Antibody variants against Protein L

The starting design is an antibody Fv that sits mainly along a helix of its target, Protein L from Finegoldia magna.

Target sequence: MNIKFAGKEKTPEEPKEEVTIKVNLIFADGKIQTAEFKGTFEEATAEAYRYADLLAKVNGEWTADLEDGGNCMNIKFAGK

Starting design: VH: QVQLVQSGAEVKKPGSSVKVSCKASGYTFTNYLISWVRQAPGQGLEYLGYIVAGLDITNYNEKFKGRVTITADKSTSTAYMELSSLRSEDTAVYYCARGGSFFRLLSGPAVWGQGTMVTVSS VL: DVVMTQSPLSLPVTLGQPASISCRSSQSLPRYSPFNFLNWFQQRPGQSPRRLIYKNSRRDSGVPDRFSGSGSGTDFTLKISRVEAEDVGVYYCMQFTRRLETFGQGTKLEIK

Here is the predicted structure of the unmutated complex.
């Protein structure tokens, strides 16, 4: 859970900062594609995961690792 | 100015198939999901599936898997939904809707077609 | 599979009074943790559905500010601060699952 000051924070009264998460999509054949997802950190990571689930239909199940304080993500596909 | 314009109403016999078209305009067709949703008379909304034309990726509600086929023609910016082995309970209004772009998939369908009534009767 | 349960299913309201519609998902989707992102749709009589709210609380373009969405996890709420005649219709919540989108059964709002 990555919610600032649970318990904590009262109802959010300030807008959350928009971030850009850079994502490396690493395919089973060794190819790498990049993408960017924007929003709050929670929104951007959820969008990246949804996109990975979309690609999993063709590329197999995936795992994700966050790096660089959460601003970079590696999503690796197992292949089919 | 984004628009989705669907084909006209259909009357079909049980056991036949129907193919509904959805012509998209005002945006880059290959960058967005087109979802298909139906609504039987007096009932709620029921999700059928989607297509992402730019990736040739489809996904179907398991309830309809095997009977529903969703396709797209990039040259005409048109999505299609075909439902086979029609039954009387398939009588419904069928909607296409533009879902999110590849990077905004969690922003559900904002633009809806006008609907296509499909009536299945003997 | 995820089931979206709305309450109430029928909501008669006096003009100018507030209205509140609840939507509950049967489970969270851990892969999208900590949030499920909910959408709210309005369907006026004889019309196609119209998106009101996306990502739990963001109003779509052209949606009056008397509409607000809130909630997280499995519990979500759509509020209308002052109901107007044009608000008559059926309201649906919709949540993404790993596999597909899932709608609630709808809440019919009527003016008394």
């Amino acid at each position: 859970m990555n919610i600032k000051f649970a318990g904590k924070e009262k109802t959010p009264e300030e807008p959350k900062e928009e971030v850009t998460i850079k994502v490396n999509l690493i395919f089973a054949d060794g190819k790498i594609q990049t993408a960017e997802f924007k929003g709050t950190f929670e929104e951007a990571t959820a969008e990246a995961y949804r996109y990975a689930d979309l690609l999993a239909k063709v590329n197999g199940e995936w795992t994700a690792d966050l790096e660089d304080g959460g601003n970079c993500m590696n999503i690796k596909f197992a292949g089919k | 100015q984004v628009q989705l314009v669907q084909s006209g109403a259909e009357v079909k016999k049980p056991g036949s198939s129907v193919k509904v078209s959805c012509k998209a305009s005002g945006y880059t067709f290959t960058n967005y999901l087109i979802s298909w949703v139906r609504q039987a008379p007096g009932q709620g909304l029921e999700y059928l599936g989607y297509i992402v034309a730019g990736l040739d990726i489809t996904n179907y509600n398991e309830k309809f898997k095997g009977r529903v086929t969703i396709t797209a023609d990039k040259s005409t910016s048109t999505a299609y939904m075909e439902l086979s082995s029609l039954r009387s309970e398939d009588t419904a209004v069928y909607y296409c809707a533009r879902g999110g772009s590849f990077f905004r998939l969690l922003s559900g369908p904002a633009v809806w077609g006008q609907g296509t009534m499909v009536t299945v009767s003997s | 599979d995820v089931v979206m349960t709305q309450s109430p299913l029928s909501l008669p309201v006096t003009l100018g009074q507030p209205a509140s519609i609840s939507c509950r998902s049967s489970q969270s989707l851990p892969r999208y943790s900590p949030f499920n992102f909910l959408n709210w749709f309005q369907q006026r009589p004889g019309q196609s559905p119209r998106r009101l709210i996306y990502k739990n609380s963001r109003r779509d373009s052209g949606v009056p500010d008397r509409f607000s969405g809130s909630g997280s996890g499995t519990d979500f709420t759509l509020k209308i601060s002052r109901v107007e005649a044009e608000d008559v219709g059926v309201y649906y919540c919709m949540q993404f699952t790993r596999r597909l989108e899932t709608f609630g059964q709808g809440t019919k709002l009527e003016i008394k």

Numbering runs sequentially along each chain, and binder residues are marked VH or VL. CDR-H3 lies against target Glu47, Arg50 and Tyr51 and reaches Phe37 on a neighbouring strand, while CDR-H2 covers target Leu54 and Lys57. The VL loops add aromatic contacts and salt bridges to target Glu43, Glu47, Arg50, Asp53 and Glu61. All structures and effects here are computed predictions, and real binding may differ. Each variant is built on and compared with the reference, the best design so far.

1. The first variant combines VL R58N, R98Y and E101S. VL Arg58 pairs with target Glu43, VL Arg98 with target Asp53 and Glu61, and VL Glu101 with target Arg50. Once these changes are in the sequence, predicted affinity is far lower, and no reliable binding arrangement emerges. Losing the charge pairs is a plausible cause, though their separate effects cannot be told apart here.

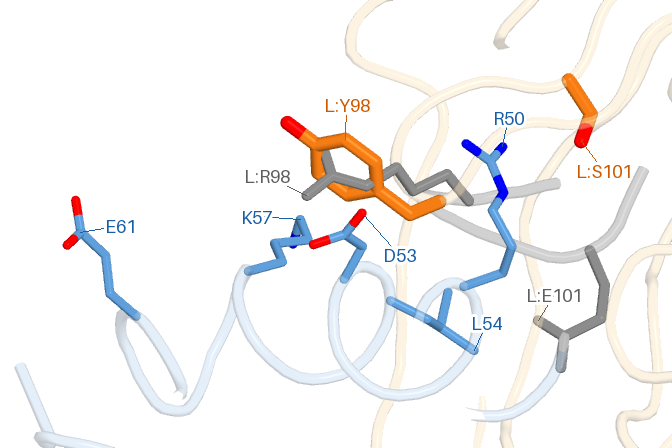
VL R98Y and E101S near target Arg50, Asp53 and Glu61, with old side chains gray, new ones orange and target residues blue. These views use one predicted model apiece and draw its polar contacts as dashes; the text follows the consensus of the predictions, so the two can differ.

2. VL R58I replaces the arginine that forms a salt bridge with target Glu43. With it in place, predicted binding falls sharply, and the Fv cannot be placed with confidence. Isoleucine is shorter and uncharged, so the result suggests that this glutamate needs a positive partner.

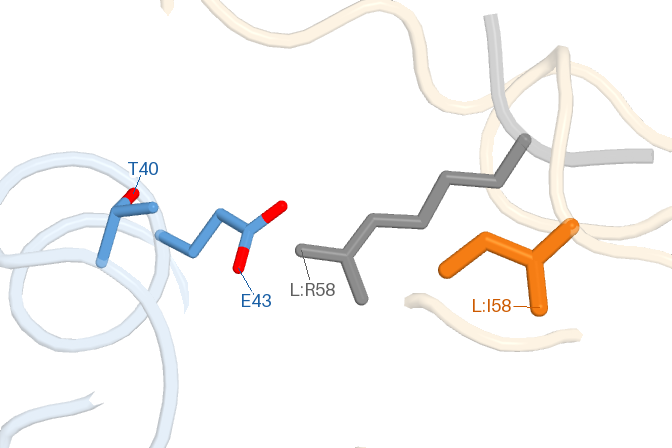
VL R58I beside target Thr40 and Glu43.

3. VH L106G alters a leucine that rests against target Ala46, Glu47 and Arg50 and makes a backbone hydrogen bond to Glu47. The modelled outcome is a much less stable complex of uncertain geometry. Glycine probably leaves a gap against the helix and makes the loop more flexible.

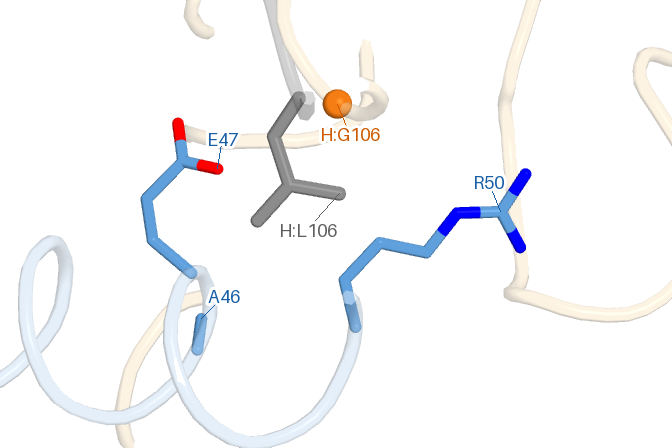
VH L106G laid onto the reference pose, with target Ala46, Glu47 and Arg50.

4. VH R104V comes with VL Y32R. The old arginine only grazes target Glu47, while the tyrosine lies against target Tyr49. Once both are in the sequence, affinity is expected to be far lower. There is no dependable structure to explain why, and either change could be responsible.

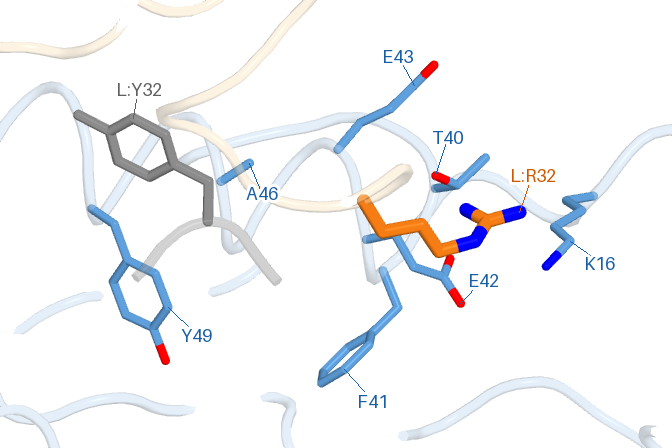
VL Y32R laid onto the reference pose, near target Glu42, Ala46 and Tyr49.

5. VH F102H exchanges the ring that contacts target Tyr51. With histidine in place, computed binding drops steeply, leaving no trustworthy pose. Histidine is also aromatic but much more polar, which suggests that this site prefers a hydrophobic side chain.

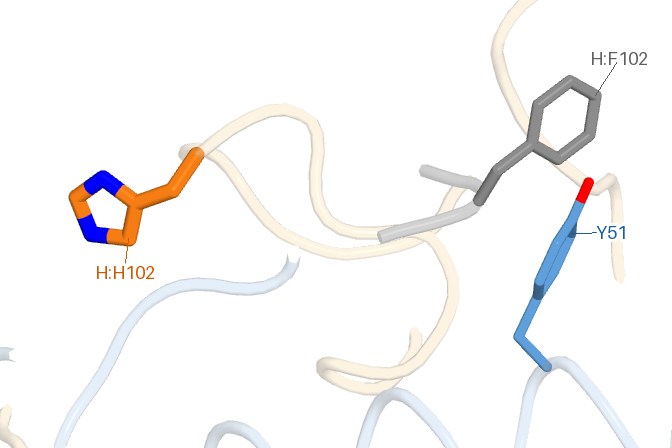
VH F102H laid onto the reference pose, beside target Tyr51.

6. VH L105G and L106S replace adjacent leucines that together cover target Ala46, Glu47, Arg50 and Tyr51, each with a backbone hydrogen bond to Glu47. The predicted outcome is a strongly destabilized complex, and the position of the Fv becomes unclear. Stripping so much nonpolar surface from CDR-H3 probably loosens its hold on the helix.

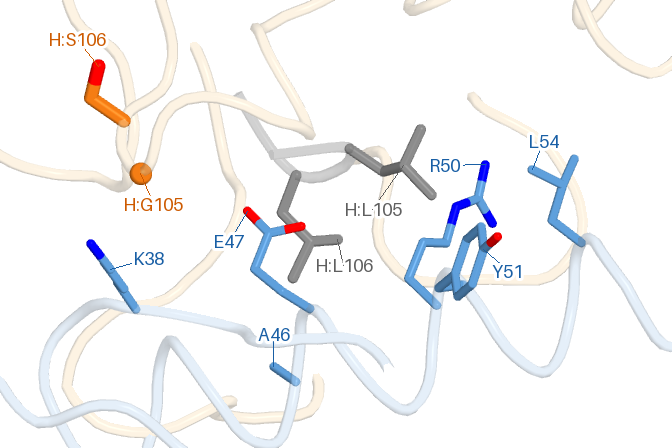
VH L105G and L106S laid onto the reference pose, with target Ala46, Glu47, Arg50 and Tyr51.

7. VH F103T changes a phenylalanine that touches target Ala35, Phe37 and Tyr51. Once it is in the sequence, predicted affinity is higher, and this variant becomes the reference. Threonine keeps only the contact with target Phe37. The Fv shifts, bringing VH Leu55 against target Leu54 and breaking the salt bridge from VL Glu101 to target Arg50. A smaller side chain may let the loops settle better, although the contacts alone do not explain the gain.

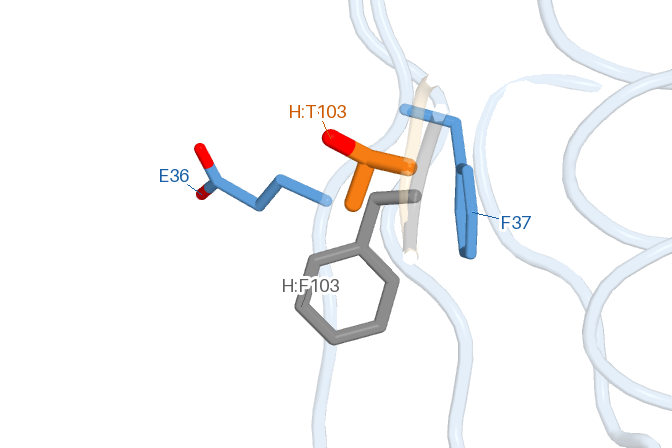
VH F103T near target Glu36 and Phe37, with the old binder laid onto the new pose.

8. VH F102L and VL F96S replace phenylalanines that lean on target Tyr51 and Arg50, respectively. With both in place, predicted binding rises, and the pair is carried forward. VH Leu102 still meets target Tyr51, whereas VL Ser96 hardly reaches target Arg50. VH Asn59 loses contact with target Lys57, as does VL Arg31 with target Trp62. A ring seems unnecessary at VH 102 if the side chain stays hydrophobic, but neither change can be credited alone.

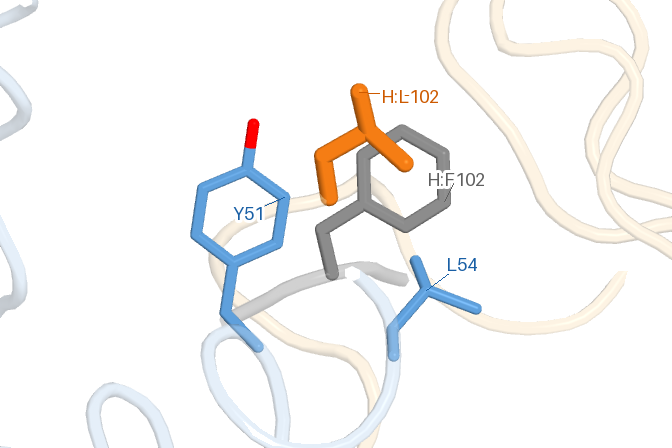
VH F102L beside target Tyr51 and Leu54.

9. VL R31G, Y32P and R99D come together. VL Arg31 pairs with target Asp53, VL Tyr32 touches target Tyr49 and Trp62, and VL Arg99 has no consistent partner. The modelled outcome is a more stable complex, which becomes the reference. The glycine makes no lasting contact, the proline keeps the tyrosine's partners, and VL Asp99 forms salt bridges with target Arg50 and Lys57. VH Asn59 also regains contact with that lysine. Reversing a positive charge beside these basic residues is a likely benefit, though it is not tested alone.

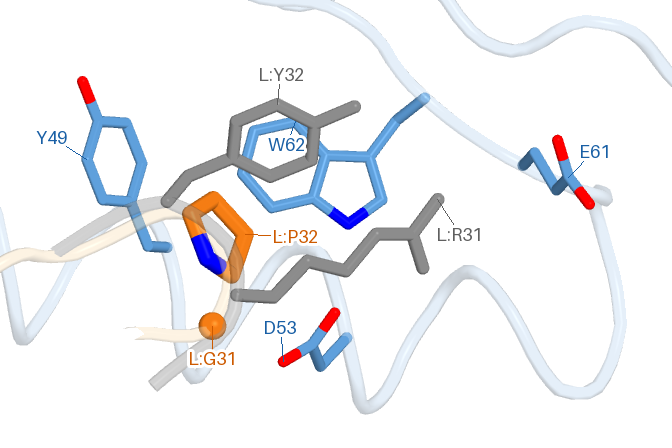
VL R31G and Y32P near target Tyr49, Asp53 and Trp62.

10. VH R104H joins VL P32Y and P34G. VH Arg104 grazes target Glu47, VL Pro32 meets target Tyr49 and Trp62, and VL Pro34 has no regular contact. Once these changes are in the sequence, predicted affinity is about the same, so the reference stays. The histidine brushes target Lys38 and Glu47, the tyrosine keeps only target Tyr49, and the glycine remains free. VL Ser33 loses its contact with target Tyr49. These positions appear tolerant, unless opposing effects cancel.

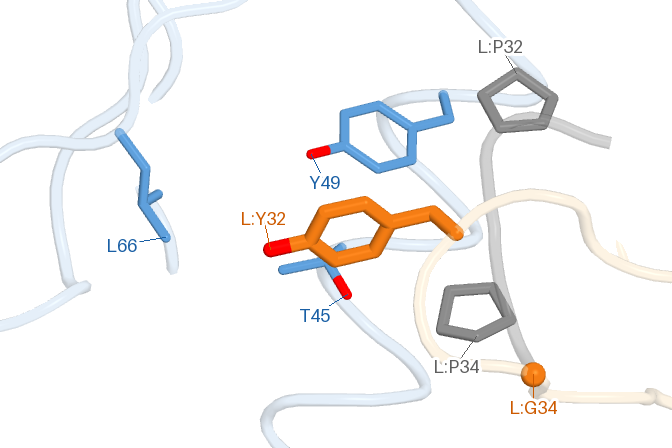
VL P32Y and P34G near target Thr45 and Tyr49, with the old binder laid onto the new pose.

11. VH I57R and L105G are combined with VL R58S. The isoleucine covers target Leu54, Lys57 and Val58, the leucine covers target Arg50, Tyr51 and Leu54, and VL Arg58 pairs with target Glu43. With these changes in place, expected binding falls heavily, and no credible pose remains. Losing the salt bridge could suffice, as variant 2 suggests, but lost packing and a positive charge near target Lys57 may contribute.

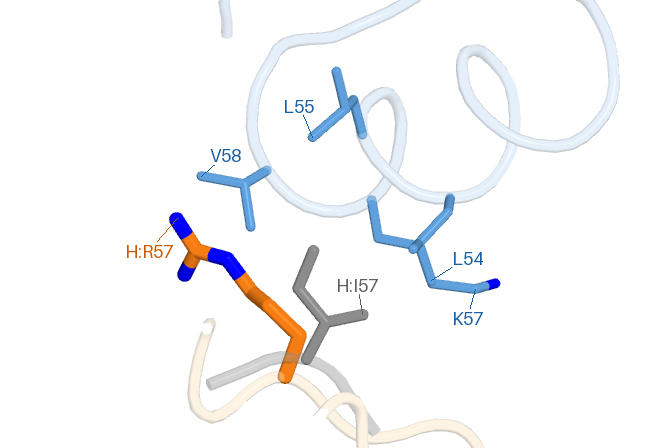
VH I57R laid onto the reference pose, with target Leu54, Lys57 and Val58.

12. VH L106S alone replaces the leucine lying across target Ala46, Glu47 and Arg50. The computed outcome is a less stable complex. Serine keeps the backbone hydrogen bond to target Glu47 and also bonds to it through its side chain, while VL Phe37 loses contact with target Glu42. The added polar bond apparently cannot repay the loss of leucine's packing.

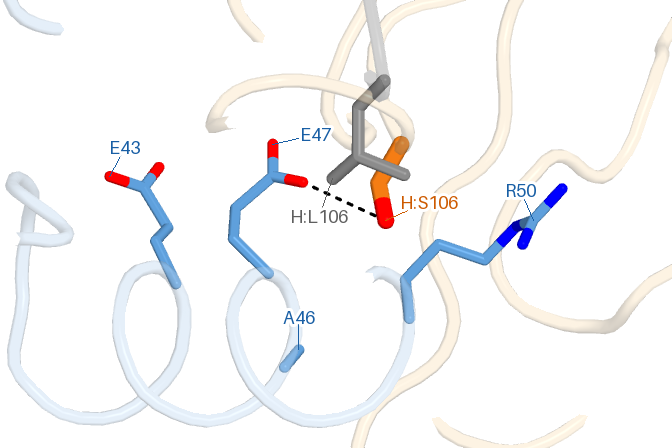
VH L106S among target Glu43, Ala46, Glu47 and Arg50.

13. VL P32Y alone replaces the proline touching target Tyr49 and Trp62. Once it is in the sequence, predicted affinity is essentially unchanged, and the reference keeps proline. Tyrosine contacts target Asp53 and Trp62, seemingly an even trade.

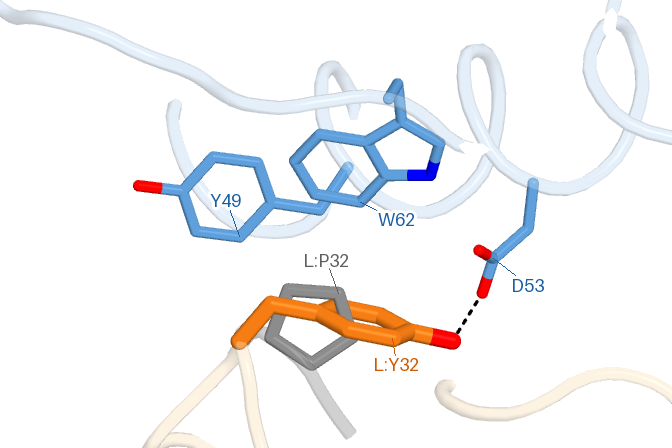
VL P32Y beside target Tyr49, Asp53 and Trp62.

14. VH T103Y, R104E and L106S all alter CDR-H3. The threonine touches target Phe37, the arginine skims target Glu47, and the leucine covers target Ala46, Glu47 and Arg50. With these changes in place, predicted binding falls. The tyrosine reaches target Ala35 and Phe37, the glutamate hardly meets target Glu47, and the serine bonds as in variant 12. VL Phe37 parts from target Glu42, and VL Asp99 loses its salt bridge to target Arg50. VH L106S could account for the decline by itself, so the other effects remain uncertain.

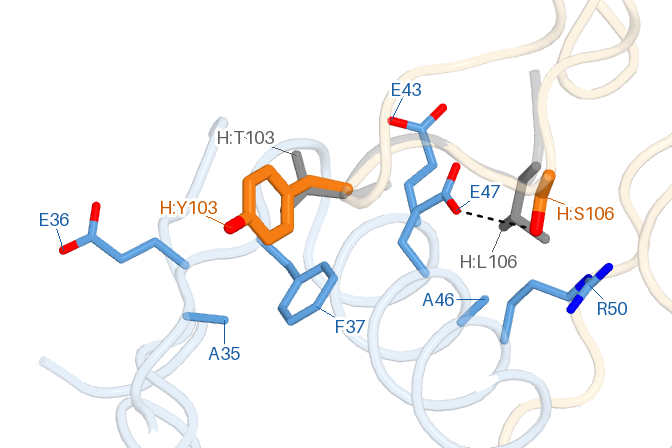
VH T103Y and L106S near target Ala35, Phe37, Glu47 and Arg50.

15. VH Y50V and L55I accompany VL P32I. VH Tyr50 rests on target Leu54, VH Leu55 brushes target Tyr51, Leu54 and Leu55, and VL Pro32 meets target Tyr49 and Trp62. The modelled outcome is a greatly destabilized complex. VH Val50 makes no steady contact, VH Ile55 stays marginal, and VL Ile32 touches target Asp53 and Trp62. VL Ser33, Phe37 and Asp99 also lose packing against target Tyr49, Glu42 and Arg50, respectively. Shortening VH 50 is a plausible cause, though no variant isolates it.

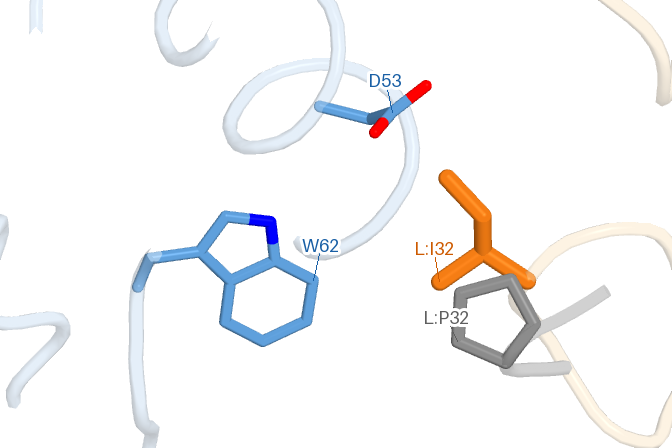
VL P32I near target Asp53 and Trp62, with the old binder laid onto the new pose.

16. VL P32L again changes the proline against target Tyr49 and Trp62. Once it is in the sequence, expected affinity is about level, and the reference stands. Leucine retains target Trp62, while both it and VL Ser33 are out of contact with target Tyr49. This patch seems to accept several side-chain shapes.

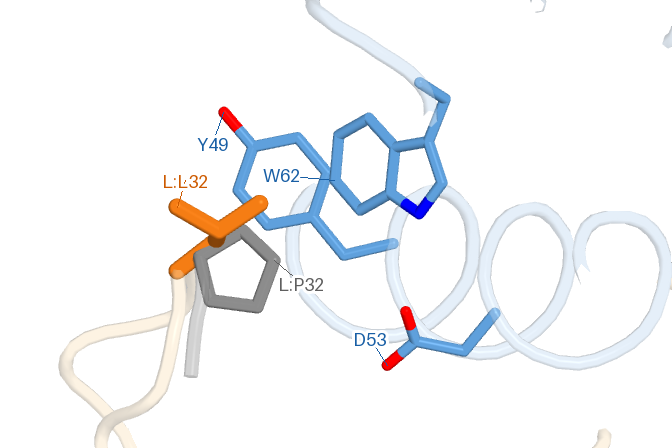
VL P32L beside target Tyr49, Asp53 and Trp62.

The best design is variant 9, which carries VH F102L and F103T with VL R31G, Y32P, F96S and R99D. It is predicted to bind far better than the start, through a confidently modelled interface in which VL Glu101 again pairs with target Arg50.

Final design: VH: QVQLVQSGAEVKKPGSSVKVSCKASGYTFTNYLISWVRQAPGQGLEYLGYIVAGLDITNYNEKFKGRVTITADKSTSTAYMELSSLRSEDTAVYYCARGGSLTRLLSGPAVWGQGTMVTVSS VL: DVVMTQSPLSLPVTLGQPASISCRSSQSLPGPSPFNFLNWFQQRPGQSPRRLIYKNSRRDSGVPDRFSGSGSGTDFTLKISRVEAEDVGVYYCMQSTRDLETFGQGTKLEIK

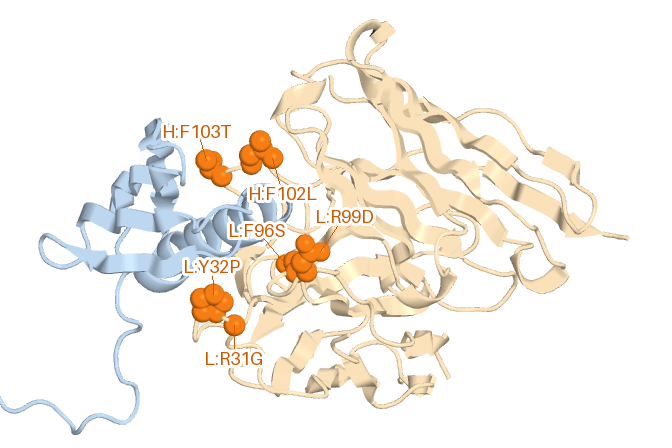
The final complex, with the target pale blue, the binder pale orange and side chains that differ from the start as orange spheres.

The predictions favor a binder that lays hydrophobic side chains along the target helix and matches the charges beside them. In CDR-H3, this means leucines at VH 105 and 106, with backbone hydrogen bonds to target Glu47, a nonpolar VH 102 against target Tyr51, and threonine over phenylalanine at VH 103. Around target Leu54, the favored design keeps VH Tyr50 and Ile57, though the evidence comes from combined changes.

Among the charges, VL Arg58 opposite target Glu43 has the clearest support. The best model also places VL Lys55 by target Glu47, and acidic VL 99 and 101 by target Arg50. VL 32 is more forgiving, with proline, tyrosine and leucine faring alike. The predictions disfavor removing the charge at VL 58, putting histidine at VH 102, and shrinking VH 106 to glycine or serine, even when a hydrogen bond is gained.